Target, a lysozyme from Gammaproteobacteria: MQISEKGLKKLKIYEGCSLTAYLCPARVWTIGYGHTRGVKPGDAITDEQATQFLLEDLAPVYLTIESNVKVPLTQGQFDALCSFIFNCGAGAFVRSTLLKKLNACDYKGAANEFMRWNQAGGRILPGLDARRASERTMFLS

Starting nanobody, numbered sequentially along the chain: QVQLQESGGGLVQAGGSLRLSCAVSGITISGYIMYWYRQAPGKQRELVAIITRGDKALYADSAKGRFTISRDNTKNTVYLQMDNLKPEDTAVYYCNALYLLKSYWGQGTQVTVSS

Predicted complex (target, then binder):
Amino acid sequence: MQISEKGLKKLKIYEGCSLTAYLCPARVWTIGYGHTRGVKPGDAITDEQATQFLLEDLAPVYLTIESNVKVPLTQGQFDALCSFIFNCGAGAFVRSTLLKKLNACDYKGAANEFMRWNQAGGRILPGLDARRASERTMFLS
Amino acid sequence: QVQLQESGGGLVQAGGSLRLSCAVSGITISGYIMYWYRQAPGKQRELVAIITRGDKALYADSAKGRFTISRDNTKNTVYLQMDNLKPEDTAVYYCNALYLLKSYWGQGTQVTVSS
């Protein structure tokens, strides 16, 4: 599977985009929708290039899903997992109760697990709540 | 018109090798993310290998260490070298090209691995 147009549009909303290179808080040169490989100070890209980098950066996410999800997925479920893993990381997903419930064919239980991933730095963030709710809705669609 | 034509499939004994080719016309593959998928009878199509525009190759667990994806931009062709083939590798293999949200698929080539 690959992310759908609907899924990609939603992911772009939550990731934000910079068409010029910037130094992220972790001191890594970053461009587009969080792309880091090969980025140098002063780099500039187009919207099309930013989208293509995002699609390339989704390749490891697809393989994480392929390797770890043992049950059938709808397109909406796949898109939601893409957005979740891109944001939270493959390691977090692999260890998650979300994945456990999903592989036990508990799709509703897995959908509800999205809502637990709403914190950064020990604080609940309303932006993460909104994103997790959107991903849950996409997963259940 | 964009066309992706897979070739190089066939019957091979377990432990053998095949090299699949995907000849592409109508687009220049250097700007595309290129994929190999496969579909065994009665199963869903599954991802096998990915090569990015920067030639970073990624593999499904079932393919790691045995399969190699590559591209030749001068021939506008993507390859899948398949070594140490197993009966579970029996499938129709599909090439796929992706740019932005434009996705093009080949017709597939049959690979059959006998025990």

All structures and binding outcomes here were computed, with no experimental measurement behind them.

## Trial 1: N96L

N96L was flagged for a possible loss of predicted affinity. The binder's Asn96, in CDR3, had hydrogen-bonded to target Gln2, which a leucine side chain cannot do. The variant could not be placed reliably on the target, so that explanation remained tentative. The starting design stayed the incumbent.

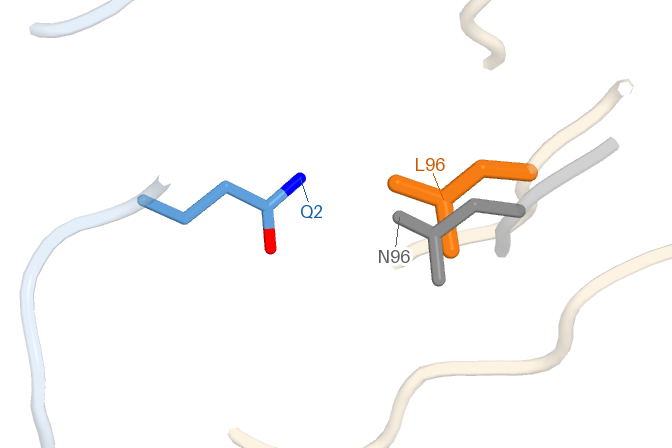
N96L beside target Gln2, with the old side chain in gray, the new one in orange and the target in blue. Only one of the repeated predictions is pictured each time, with dashes for its possible hydrogen bonds; the description keeps to bonds found in a majority of the models.

## Trial 2: S103G

The predicted verdict on S103G was inconsequential. The binder's Ser103, in CDR3, had only grazed target Gln2, and glycine made no lasting contact. The serine apparently contributed little, and the incumbent stood.

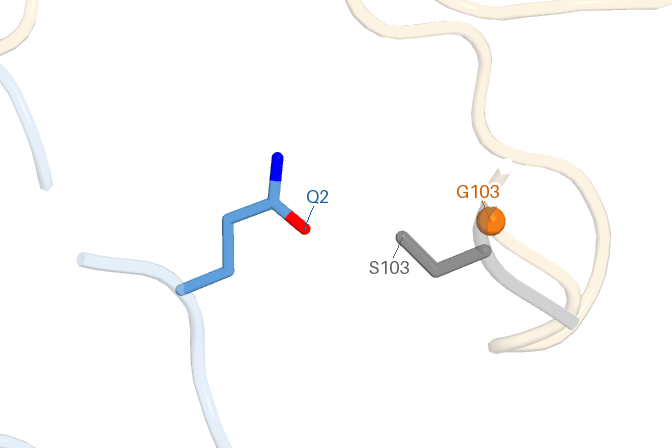
S103G with target Gln2.

## Trial 3: D55G

With D55G, the binder was expected to bind much more tightly. Neither aspartate nor glycine at this CDR2 position held a contact with the target. Elsewhere, the backbones of binder Gly31 and Arg53 gained hydrogen bonds to target Gln52 and Glu56, respectively, and binder Leu100 packed against Gln52. Binder Tyr35 lost its packing with target Gln2, and Tyr37 its hydrogen bond to the target's Met1 backbone.

The effect was presumably indirect: glycine may have let the loop settle, or removing a negative charge may have eased the approach to an acidic surface. The D55G variant became the incumbent.

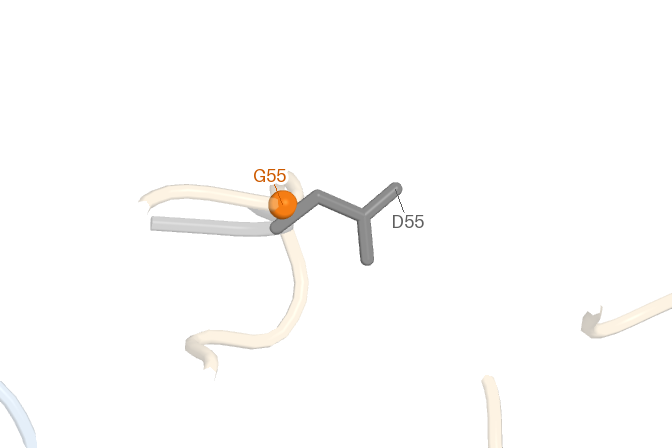
D55G, with no target residue near enough to draw.

## Trial 4: Y35T

Y35T drew a flag for a possible large drop in predicted affinity. The binder's Tyr35, in CDR1, had rested against target Tyr62, whereas threonine kept no stable contact. Binder Leu47 and Ile50 also came off target Leu63, and Leu100 stopped packing against target Gln52. Removing the ring probably left a gap that loosened the neighboring hydrophobic contacts. The substitution was dropped.

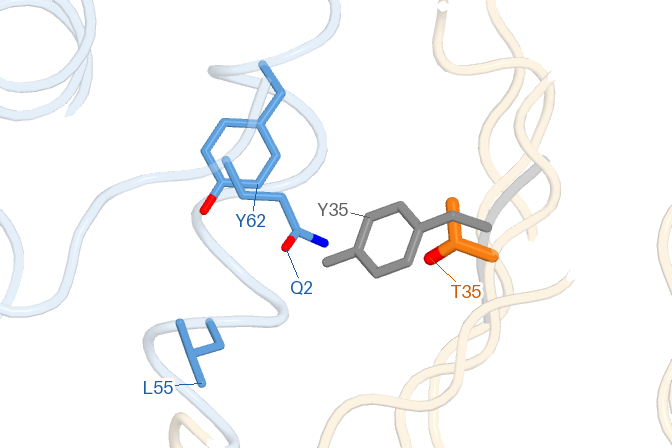
Y35T with target Gln2, Leu55 and Tyr62.

## Trial 5: T52I

T52I was judged beneficial in the prediction. Both side chains at this CDR2 position packed against target Glu56, but isoleucine offers more nonpolar surface and may have covered the glutamate's carbon stem better. Binder Tyr35 regained target Gln2, while Ile33 and Arg53 lost their packing with target Gln52, and Arg53 its backbone hydrogen bond to Glu56. These mixed changes did not fully explain the gain. The incumbent now carried D55G+T52I.

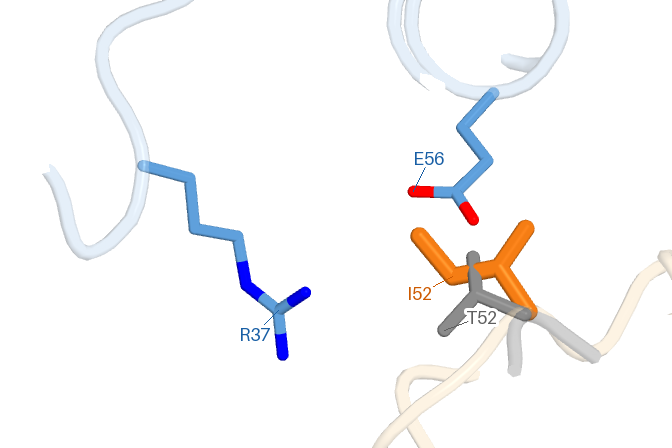
T52I with target Arg37 and Glu56.

## Trial 6: I50Y

With I50Y, the binder was expected to bind far less tightly. The binder's Ile50, in CDR2, had lain against target Ala59 and Leu63. Tyrosine kept both and reached Pro60 too, but binder Leu58 lost Ala59 and binder Tyr35 lost target Gln2. The larger ring seemed to crowd out its neighbors, and it was not kept.

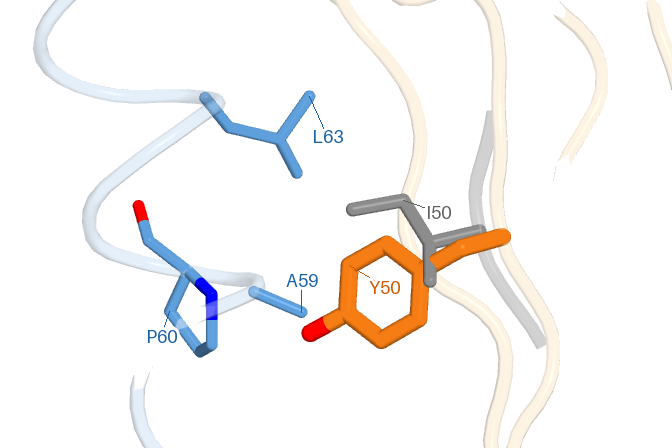
I50Y with target Ala59, Pro60 and Leu63.

## Trial 7: S103L

The flag on S103L was a possible steep loss of predicted affinity. Leucine packed against target Gln2, which serine had only brushed. Binder Tyr37 gained packing and a hydrogen bond with target Met1, and binder Asp61 a hydrogen bond to target Ser67. However, binder Gly31 lost its hydrogen bond to target Gln52, Tyr99 its packing there, and Ile50 its contact with target Leu63. Since glycine had been tolerated, the added bulk may have shifted the binder off more valuable contacts. The incumbent was unchanged.

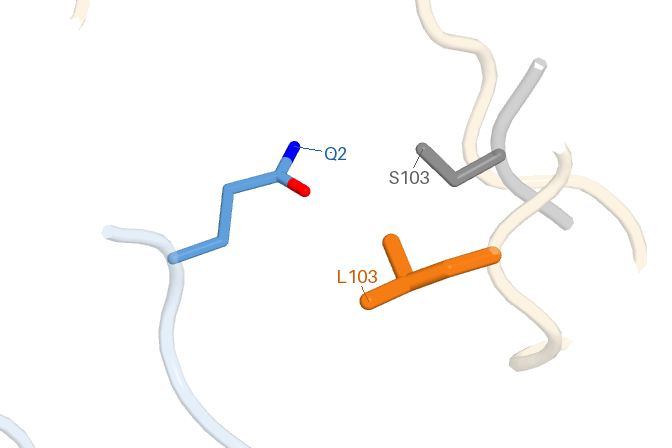
S103L with target Gln2.

## Trial 8: L58V

L58V received a predicted verdict of detrimental. The binder's Leu58, in CDR2, had spanned target Ala59, Pro60 and Leu63, while valine reached only Leu63. Valine is also hydrophobic but was probably too short to cover the patch. Leucine was retained.

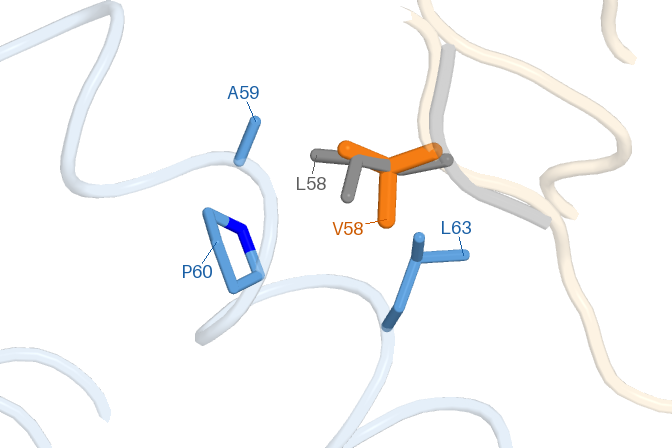
L58V with target Ala59, Pro60 and Leu63.

## Trial 9: L58E

With L58E, much weaker binding was expected. Like valine, glutamate kept target Leu63 and gave up Ala59 and Pro60, and this time binder Tyr35 also lost target Tyr62. Placing a charge against a nonpolar patch likely added a desolvation cost to the lost packing. The incumbent stood.

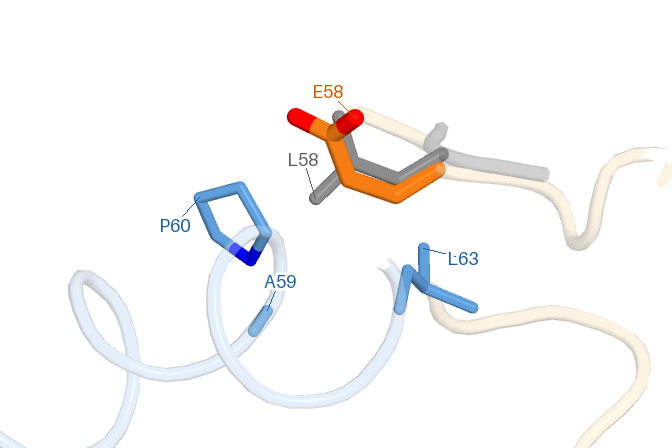
L58E with target Ala59, Pro60 and Leu63.

## Trial 10: I33Y

I33Y was flagged for a possible large loss of predicted affinity. The binder's Ile33, in CDR1, had nestled against target Leu55 and Glu56. The tyrosine variant yielded no dependable binding pose, so its contacts could not be read. A poor fit of the ring was plausible but unconfirmed, and the substitution was set aside.

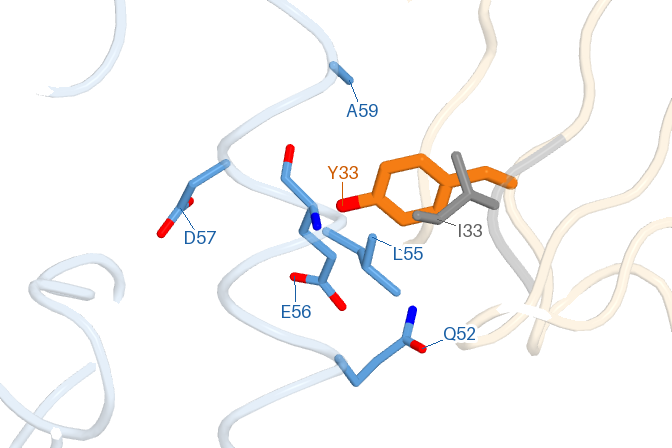
I33Y with target Gln52, Leu55, Glu56, Asp57 and Ala59.

## Trial 11: N96L

Retried on the D55G+T52I incumbent, N96L was predicted to be detrimental. Leucine only skimmed target Gln2, where asparagine had made a hydrogen bond. Binder Tyr35 lost target Gln2 and Tyr62. New packing of binder Leu101 against target Leu55 did not compensate, nor did the separation of binder Lys56 from the like-charged target Arg37. Both trials of this substitution suggested that Gln2 needed a polar partner here, and Asn96 stayed.

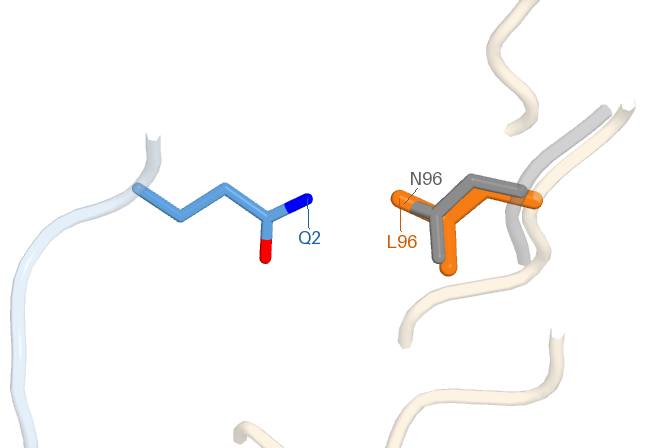
N96L with target Gln2.

## Trial 12: Y99S

With Y99S, the binder was expected to bind less tightly. In CDR3, the ring of Tyr99 had packed against target Gln52, and serine replaced that contact with a hydrogen bond. Binder Gly31 lost its own bond to Gln52, Arg53 traded target Phe53 for Gln52, and Lys56 moved away from target Arg37. A small polar contact was apparently worth less than the ring's broad surface. The substitution was not carried forward.

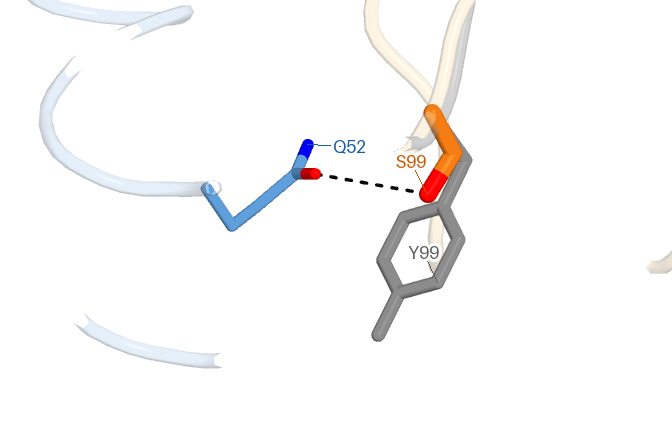
Y99S with target Gln52.

## Trial 13: G31T

The flag on G31T was a possible no-op for predicted affinity. The backbone of the binder's Gly31, in CDR1, had hydrogen-bonded to target Gln52, which threonine scarcely reached. Binder Asp61 meanwhile gained a hydrogen bond to target Ser67. The two changes may have canceled, or neither mattered much. The incumbent kept glycine.

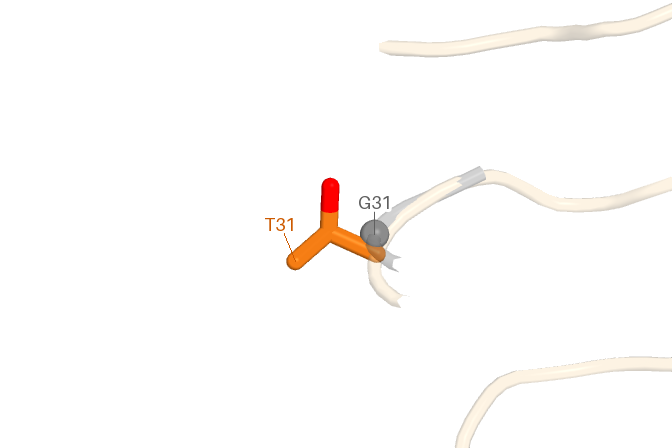
G31T, with no target residue within drawing range.

## Trial 14: I33L

The computed verdict on I33L was strongly detrimental. Leucine touched target Leu55 and Glu56 just as isoleucine had, but binder Ile52 lost its contact with Glu56. That seemed little to account for so large an effect. Taken with I33Y, the result suggested that the site depended on isoleucine's particular branched shape. Ile33 was retained.

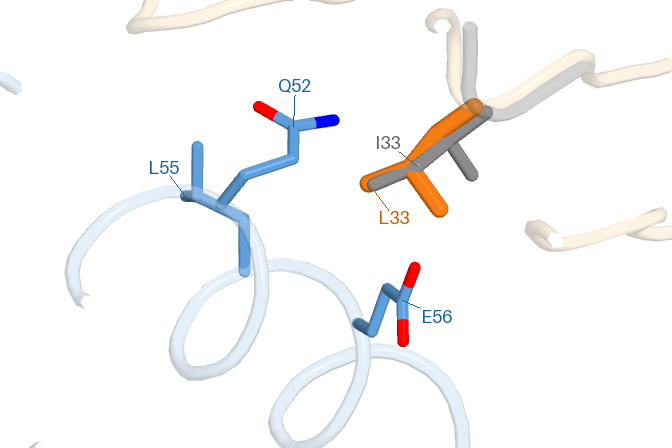
I33L with target Gln52, Leu55 and Glu56.

## Trial 15: I52Y

With I52Y, far weaker binding was expected. Tyrosine kept isoleucine's packing against target Glu56, hydrogen-bonded to its backbone and reached Ala59. Binder Leu98 gained packing with target Leu55, and Ser103 a hydrogen bond to target Gln2. Against this, binder Gly31, Tyr35 and Arg53 lost their contacts with target Gln52, Gln2 and Phe53, respectively. The step from threonine to isoleucine had suited this site, but a ring probably overfilled it. The incumbent stood.

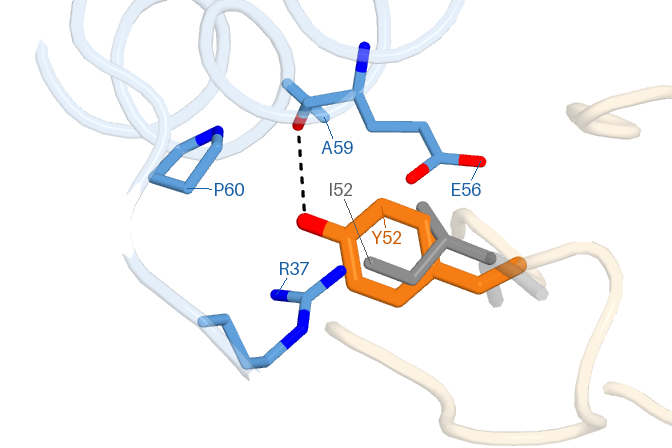
I52Y with target Arg37, Glu56, Ala59 and Pro60.

## Trial 16: Y35F

Y35F was flagged for a possible gain in predicted affinity. Phenylalanine packed against target Gln2 and Tyr62 as tyrosine had, so the contacts alone did not explain the difference. The hydroxyl had shown no hydrogen bond to the target and may have been costly to bury. Removing it preserved the ring that Y35T had sacrificed. The incumbent became D55G+T52I+Y35F.

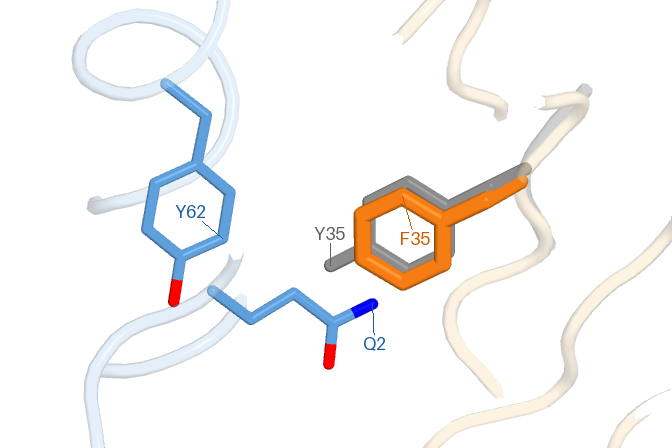
Y35F with target Gln2 and Tyr62.

## Trial 17: S103G

Repeated on the new incumbent, S103G came out as inconsequential in the prediction. The serine's faint contact with target Gln2 disappeared, and binder Leu101 picked up packing against target Leu55. The position again seemed indifferent to losing its small side chain, and the incumbent was kept.

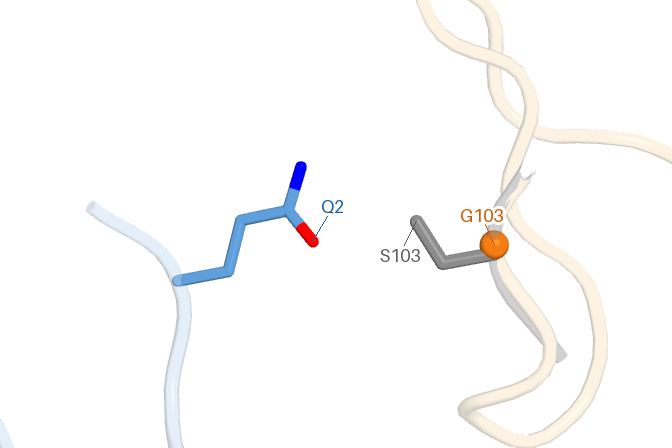
S103G with target Gln2.

## Final design and design guidance

The best design was D55G+T52I+Y35F, which had a confidently modelled interface and was predicted to bind far better than the starting nanobody.

Final sequence: QVQLQESGGGLVQAGGSLRLSCAVSGITISGYIMFWYRQAPGKQRELVAIIIRGGKALYADSAKGRFTISRDNTKNTVYLQMDNLKPEDTAVYYCNALYLLKSYWGQGTQVTVSS

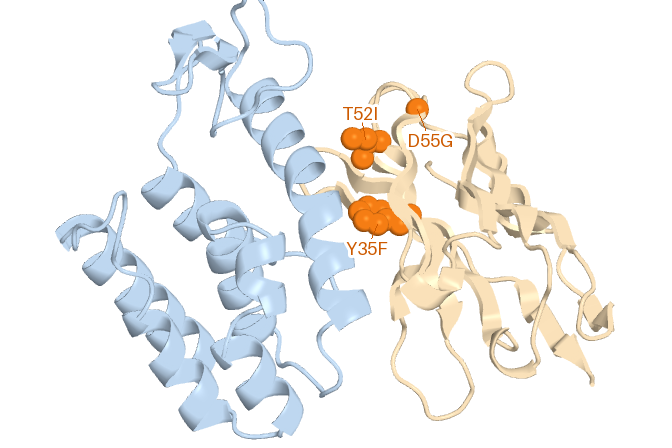
The final complex, with the target in pale blue, the binder in pale orange and the side chains that differ from the start as orange spheres.

The predictions favored closely fitted nonpolar side chains against the target's helical surface. Binder Ile33 covered target Leu55 and Glu56, Ile52 lay against Glu56, and Ile50 and Leu58 shared the patch formed by target Ala59, Pro60 and Leu63. Binder position 35 needed an aromatic ring against target Gln2 and Tyr62, preferably phenylalanine. Binder Tyr99 was preferred over serine against target Gln52, and Asn96 over leucine as a partner for target Gln2. Glycine was strongly favored over aspartate at binder position 55, despite making no steady contact.

Other contacts in the final model were never tested by substitution. Binder Arg53 formed a salt bridge with target Glu56, and Tyr37 a hydrogen bond to target Gln2. Binder Leu47 packed against target Tyr62, Leu63 and Glu66, Leu100 against Glu48, Thr51 and Gln52, and Leu101 against Glu5 and Leu8.

The predictions disfavored tyrosine at binder positions 33, 50 and 52, leucine at 33 and 103, threonine at 35, and a shorter or negatively charged side chain at 58. G31T and S103G made little difference. Overall, they favored preserving the fit of neighboring residues over gaining extra contacts with a larger side chain.